User: Which surface does the binder cover on this ESX-1 secretion-associated protein from Nonomuraea?

Target: MEVNGVQFSRDRLRGLAEGMGDMGAAVSHVKSRYEEAQGAIRAAVGGDDYGKAYWRSREERLENIQNALKLLAGALSDEEDKLTKASAHYKASDDASTIGG

Starting binder: ELEEILKQMKKYLKELKKIPEVGIARKRLKEIVKDFKDFMKLAEPEDRFTKRLKRYLDDPDISREEAIEIVLEEDEEEQKRKRRRRRRRR

Predicted starting complex, target first:
Amino acid sequence: MEVNGVQFSRDRLRGLAEGMGDMGAAVSHVKSRYEEAQGAIRAAVGGDDYGKAYWRSREERLENIQNALKLLAGALSDEEDKLTKASAHYKASDDASTIGG
Amino acid sequence: ELEEILKQMKKYLKELKKIPEVGIARKRLKEIVKDFKDFMKLAEPEDRFTKRLKRYLDDPDISREEAIEIVLEEDEEEQKRKRRRRRRRR
């Protein structure tokens, strides 16, 4: 029946959207752990010339890592949003098919 | 950690293969997996570097200044290895 097909497609799209959101949240959690670890390292290496030399050596790579985590979390969130909108589109498409019939 | 997230993404790709209605989402997740692998190549050496620093800082026989000097010297030696590999056919 078409009713069962519509519910099945919406349930699958919702489940996929939730999975994308969960993975995005996991990436955001990793980003937060990186930031906490960086704070602890900053305290441990100190603010003198030795600490400054450490950060001068690492800052570009650490910045690239933080930016990459931000982009990956955003990409997963974007896919969650798209699957949510696709769920609404499937409902509208099925409704149009019913109206047209 | 990162490896666990990657394993979950690969599981989702397998499940998405079985649902033809979401082929576009499968393609997009496949691109995200590729980007995640590229990120891990960036992050893994830095994780090892930070782990070495922490080990040296925890060693009672190594001062903070020595720990920093050692880990930065090790990084320079690693960069020398990379350059040596690249210039074999010039």

Expert: It covers a long, mostly helical face. The binder's first two helices lie along a hydrophobic strip that includes the target's Leu16, Met23, Ile65 and Leu72. The second also reaches the target's Arg58 and Arg61, while the third sits against its Val45, Tyr50 and Tyr54. All structures and outcomes here are computed, and none rests on a binding measurement.

User: With the starting binder as the reference, what do the substitutions Ile5Val and Phe49Trp do?

Expert: The modelled interaction gets much weaker. In the first helix, Ile5 rests on the target's Ala26 and Val27, which the shorter valine only grazes. In the second, tryptophan keeps Phe49's contact with the target's Arg58 but loses Tyr54. Either loss could be responsible.

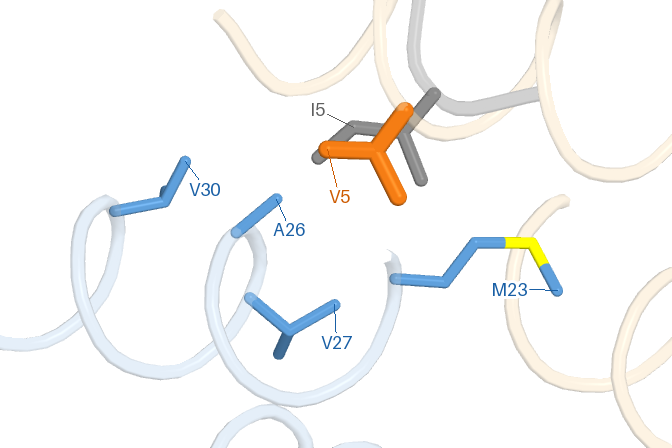
Ile5Val beside the target's Met23, Ala26, Val27 and Val30, with the old side chain gray, the new one orange and target residues blue. Dashes in these pictures mark polar contacts in a single prediction; only those that persist from model to model count as bonds in the text.

User: What about Gly23Ser with Lys54Glu?

Expert: The modelled interface deteriorates, and the contacts don't show why. Both lie in the second helix: position 23 makes no lasting contact before or after, and either residue at 54 just brushes the target's Ile41.

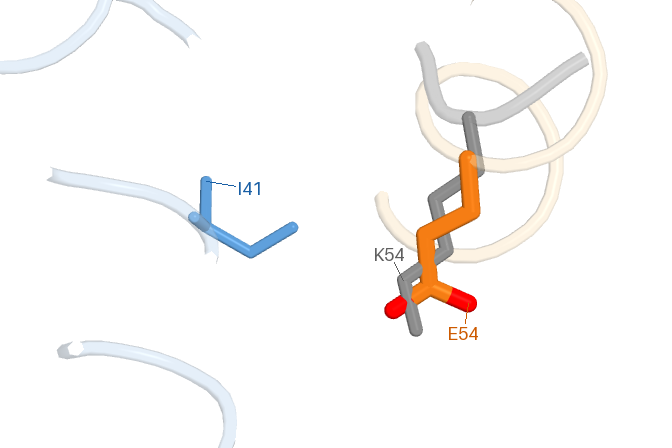
Lys54Glu near the target's Ile41.

User: And Arg64Trp with Ile68Asn, in the third helix?

Expert: The modelled interaction weakens sharply, and the binder can no longer be placed reliably. In the reference, Arg64 hydrogen-bonds to the backbone of the target's Val45 and forms a salt bridge with Asp48, while Ile68 lies against the target's Val45 and Tyr50. Tryptophan lacks the charge and asparagine is polar, so both plausibly suit this patch less well.

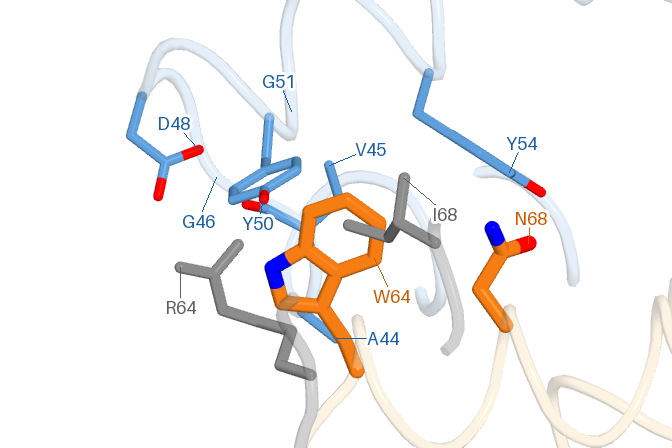
Arg64Trp and Ile68Asn around the target's Val45, Asp48 and Tyr50.

User: How does Glu46Asp fare?

Expert: The modelled interface deteriorates badly. From the second helix, Glu46 forms salt bridges with the target's Arg58 and Arg61 and leans on Leu62. Aspartate keeps Arg58 and hydrogen-bonds to the target's Tyr34, but loses the Arg61 bridge and Leu62. The charge is the same, so reach probably matters.

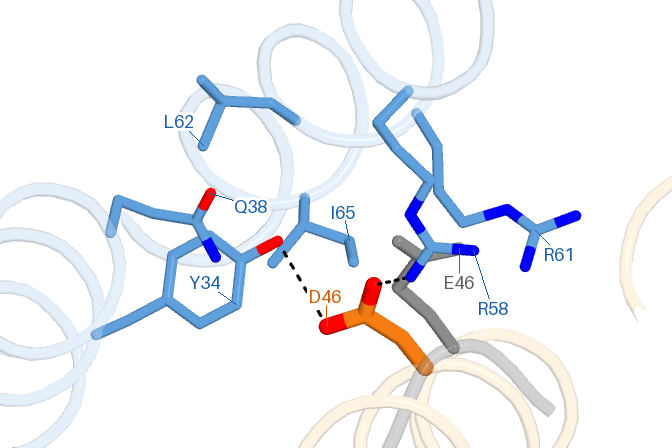
Glu46Asp among the target's Tyr34, Arg58, Arg61, Leu62 and Ile65.

User: What comes of Leu2Phe?

Expert: The modelled interaction stays about the same, so leucine remains. Near the binder's N-terminus, Leu2 touches the target's Val30, and the ring adds Tyr34 without evident benefit.

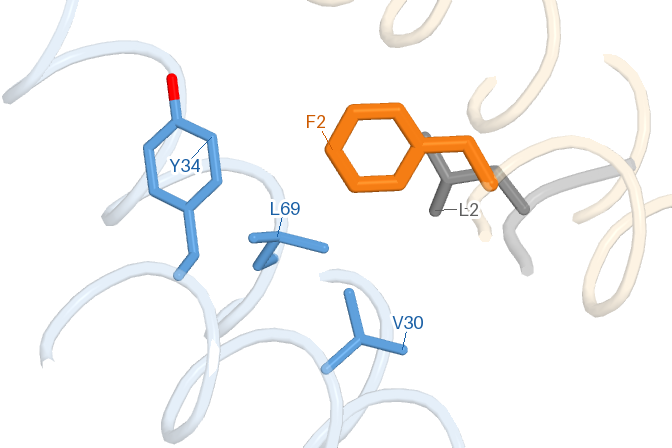
Leu2Phe by the target's Val30 and Tyr34.

User: What if Ile5Val is paired with Leu42Phe?

Expert: The modelled interaction gets weaker. Valine trades the target's Ala26 and Val27 for Val30. In the second helix, Phe42 covers the target's Arg61, Asn64 and Ile65 as leucine does, but its backbone no longer hydrogen-bonds to Arg61. That bond also disappears with the harmless Leu2Phe, so it is a doubtful explanation.

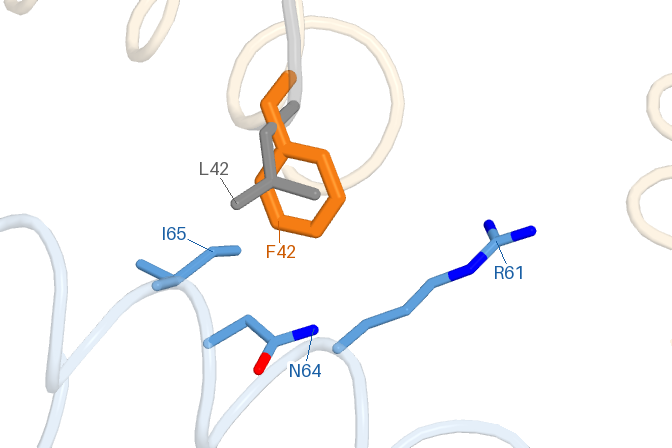
Leu42Phe against the target's Arg61, Asn64 and Ile65.

User: How about Ile19Phe and Leu72Lys?

Expert: The modelled interface deteriorates severely, leaving no trustworthy binding position. Ile19, in a loop, originally meets the target's Arg12, and the binder's Leu72, in the third helix, meets the target's Ala53 and Tyr54. A charge on that nonpolar patch may be costly, though the bulkier loop residue could contribute.

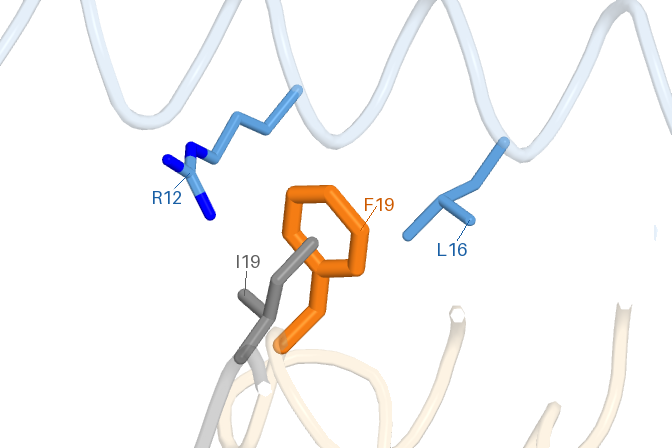
Ile19Phe near the target's Arg12 and Leu16, with the variant overlaid on the reference pose.

User: And Phe49Trp together with Asp75Gln?

Expert: This step weakens the modelled interaction. Tryptophan again loses the target's Tyr54 and now scarcely reaches Arg58. In the third helix, Asp75's salt bridge to that arginine becomes a hydrogen bond from neutral glutamine. Both may loosen the hold on Arg58.

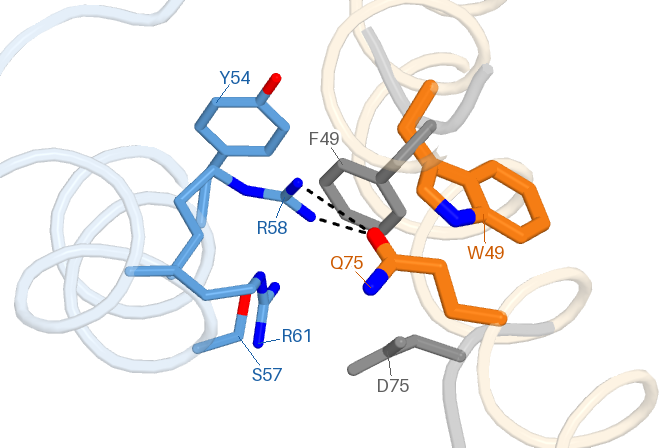
Phe49Trp and Asp75Gln near the target's Tyr54, Arg58 and Arg61.

User: What does Ala43Met do?

Expert: The modelled interface deteriorates. Ala43, in the second helix, hardly reaches the target's Tyr34 and Ile65, and methionine settles against both. However, the binder's Glu46 loses the target's Leu62, and Thr50 loses the target's Ile41. The flexible chain may fill the gap at its neighbours' expense.

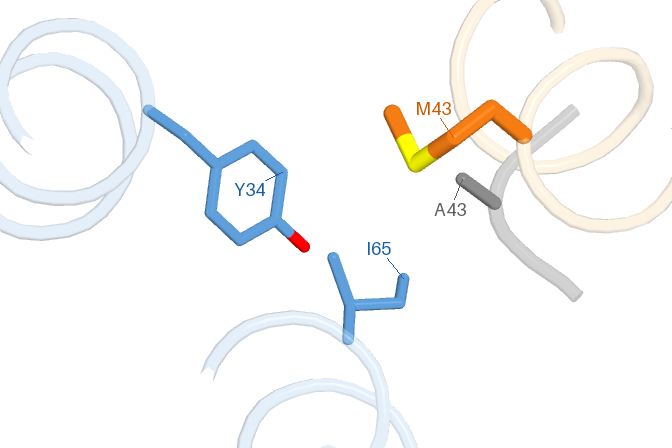
Ala43Met beside the target's Tyr34 and Ile65.

User: What follows from Leu57Ala with Ile68Asp?

Expert: A far weaker modelled interaction, with the binder's placement uncertain. Leu57, in the second helix, only skims the target's Ala44, though it may support the binder's fold. Aspartate puts a charge where Ile68 meets the target's Val45 and Tyr50. Position 68 probably needs to be nonpolar, but neither polar replacement comes alone.

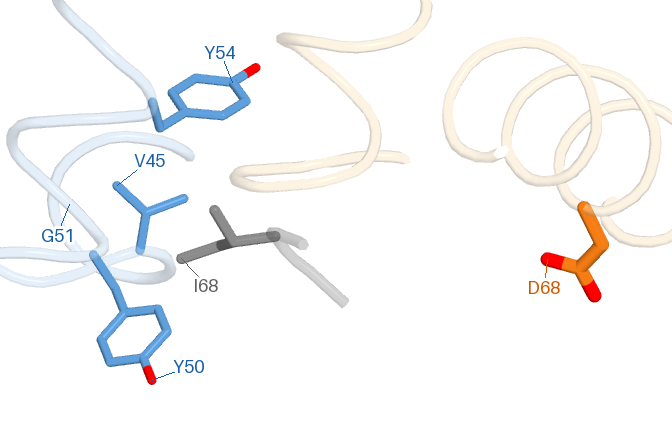
Ile68Asp by the target's Val45, Tyr50 and Tyr54, with the variant overlaid on the reference pose.

User: And Leu29Val with Leu53Glu?

Expert: The modelled interface deteriorates greatly, and no dependable arrangement emerges. These second-helix leucines originally contact the target's Met20 and Tyr54, respectively. Valine shortens one and glutamate puts a charge on the other, so either could disrupt hydrophobic packing.

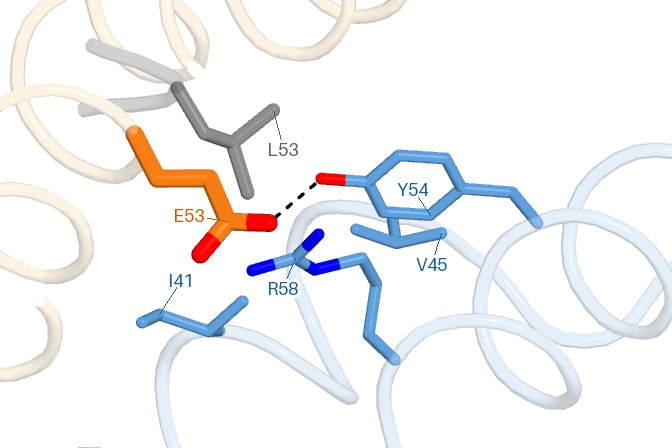
Leu53Glu near the target's Ile41, Val45, Tyr54 and Arg58.

User: How do Met9Lys and Phe49Tyr fare?

Expert: Together they make the modelled interaction much weaker. In the first helix, Met9 nestles against the target's Met23 and Leu76, whereas lysine finds no stable partner, presumably because that surface is oily. Tyr49, like tryptophan, loses the target's Tyr54, and it only brushes Arg58.

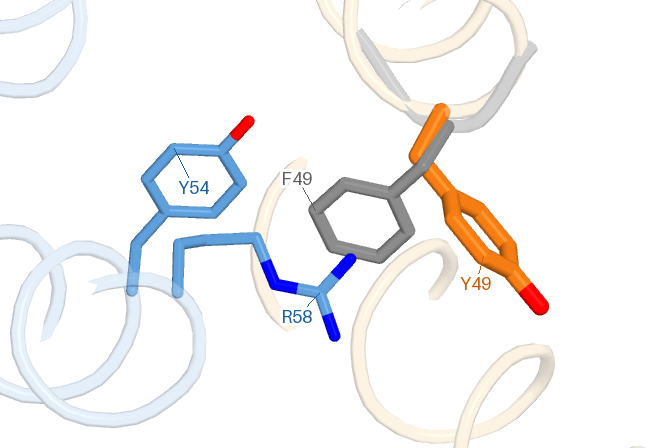
Phe49Tyr beside the target's Tyr54 and Arg58.

User: What about Ile68Trp?

Expert: The modelled interface deteriorates sharply. Tryptophan keeps isoleucine's contacts with the target's Val45 and Tyr50 and adds Gly51 and Tyr54, but the binder's Arg64 stops packing against Val45. The large ring may crowd its neighbour, suggesting that size matters here as well as hydrophobicity.

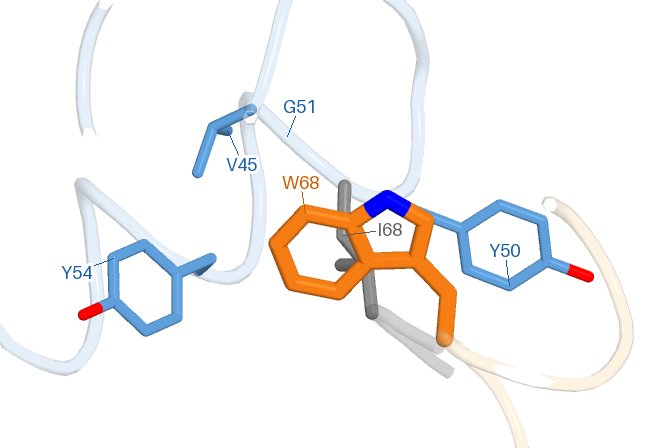
Ile68Trp among the target's Val45, Tyr50, Gly51 and Tyr54.

User: And Gln8Met with Ala43Tyr?

Expert: The modelled interface improves, and this becomes the reference. In the first helix, methionine lies against the target's Met23, which Gln8 only grazes. Tyr43 closes the gap to the target's Tyr34 and Ile65. Meanwhile, the binder's Asp47 takes over the Arg58 salt bridge from Glu46.

Added hydrophobic packing is a plausible cause, though neither substitution can be credited alone. Met43 reaches the same partners and fares worse, so any benefit at 43 would depend on more than filling space, perhaps on the ring's shape.

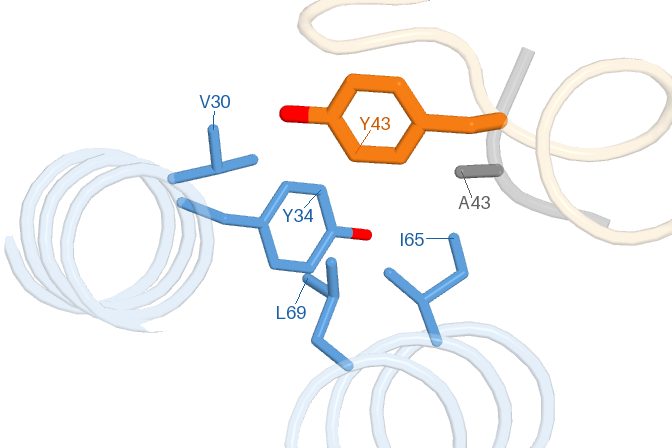
Ala43Tyr near the target's Val30, Tyr34, Ile65 and Leu69.

User: What does Lys18Arg do to this reference?

Expert: The modelled interaction is essentially unchanged, and lysine stays. At the end of the first helix, Lys18 has only glancing contact with the target's Arg12. Arginine brings a like charge close to it, apparently at little cost.

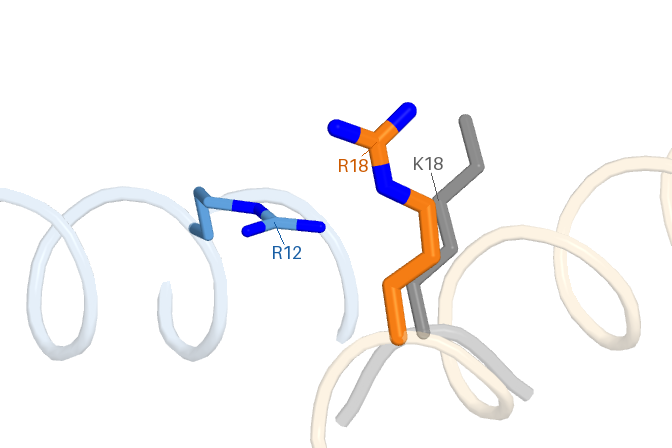
Lys18Arg near the target's Arg12.

User: And Leu29Tyr?

Expert: The modelled interface holds about level, so leucine is kept. Tyrosine retains the target's Met20 and adds Met23 and Glu79, while the binder's Arg28 stops packing on Glu79. Gains and losses may cancel.

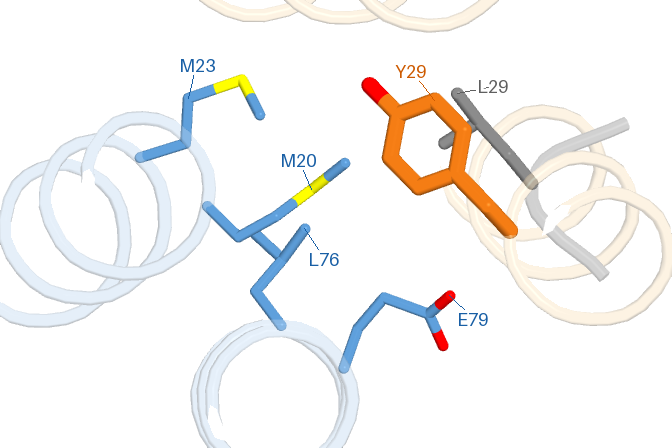
Leu29Tyr among the target's Met20, Met23, Leu76 and Glu79.

User: What happens with Asp47Gln?

Expert: The modelled interaction gets stronger, making this the new reference. Asp47, in the second helix, has a salt bridge to the target's Arg58, while glutamine makes no sustained contact. The binder's Glu46, though, regains that bridge and packs against the target's Ile65. Removing a competing negative charge may let the better-placed glutamate engage.

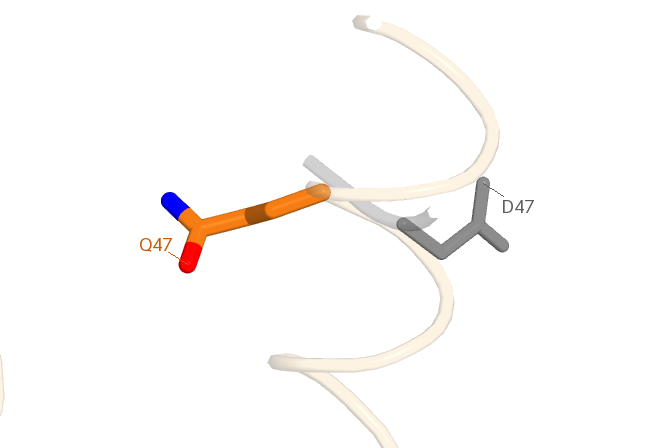
Asp47Gln with the old binder overlaid on the new pose, and no target residue near enough to show.

User: Which design comes out best overall?

Expert: The one carrying Gln8Met, Ala43Tyr and Asp47Gln. Its modelled interaction is far stronger than the starting binder's, and its interface is confidently predicted.

Final binder: ELEEILKMMKKYLKELKKIPEVGIARKRLKEIVKDFKDFMKLYEPEQRFTKRLKRYLDDPDISREEAIEIVLEEDEEEQKRKRRRRRRRR

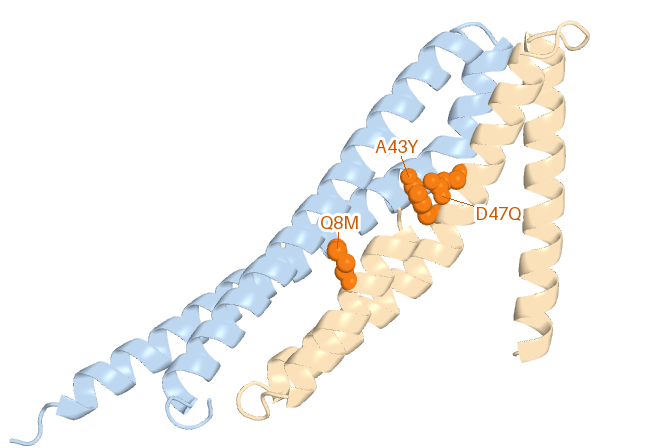
The final complex, with the target pale blue, the binder pale orange and the side chains that differ from the start as orange spheres.

User: So what does this target want from a binder?

Expert: The predictions favor broad hydrophobic coverage. The binder's Ile5, Met8, Met9 and Tyr12 cover the region around the target's Met23, and Tyr43 meets its Tyr34 and Ile65. The binder's Ile32, Phe36 and Phe39, never varied, line the strip around the target's Leu72. Around the target's Tyr54, the preference is for phenylalanine at binder position 49 and medium-sized aliphatic chains at 53, 68 and 72.

Charge is favored where it has a partner: the binder's Glu46 and Asp75 at the target's Arg58, and Arg64 at the target's Asp48, with neutral glutamine at binder position 47.

The clearest things to avoid are aspartate at 46, methionine at 43 and tryptophan at 68. Valine at 5, larger rings at 49, and polar or charged residues at 9, 53, 68 and 72 also look unfavorable, although that evidence comes only from paired substitutions.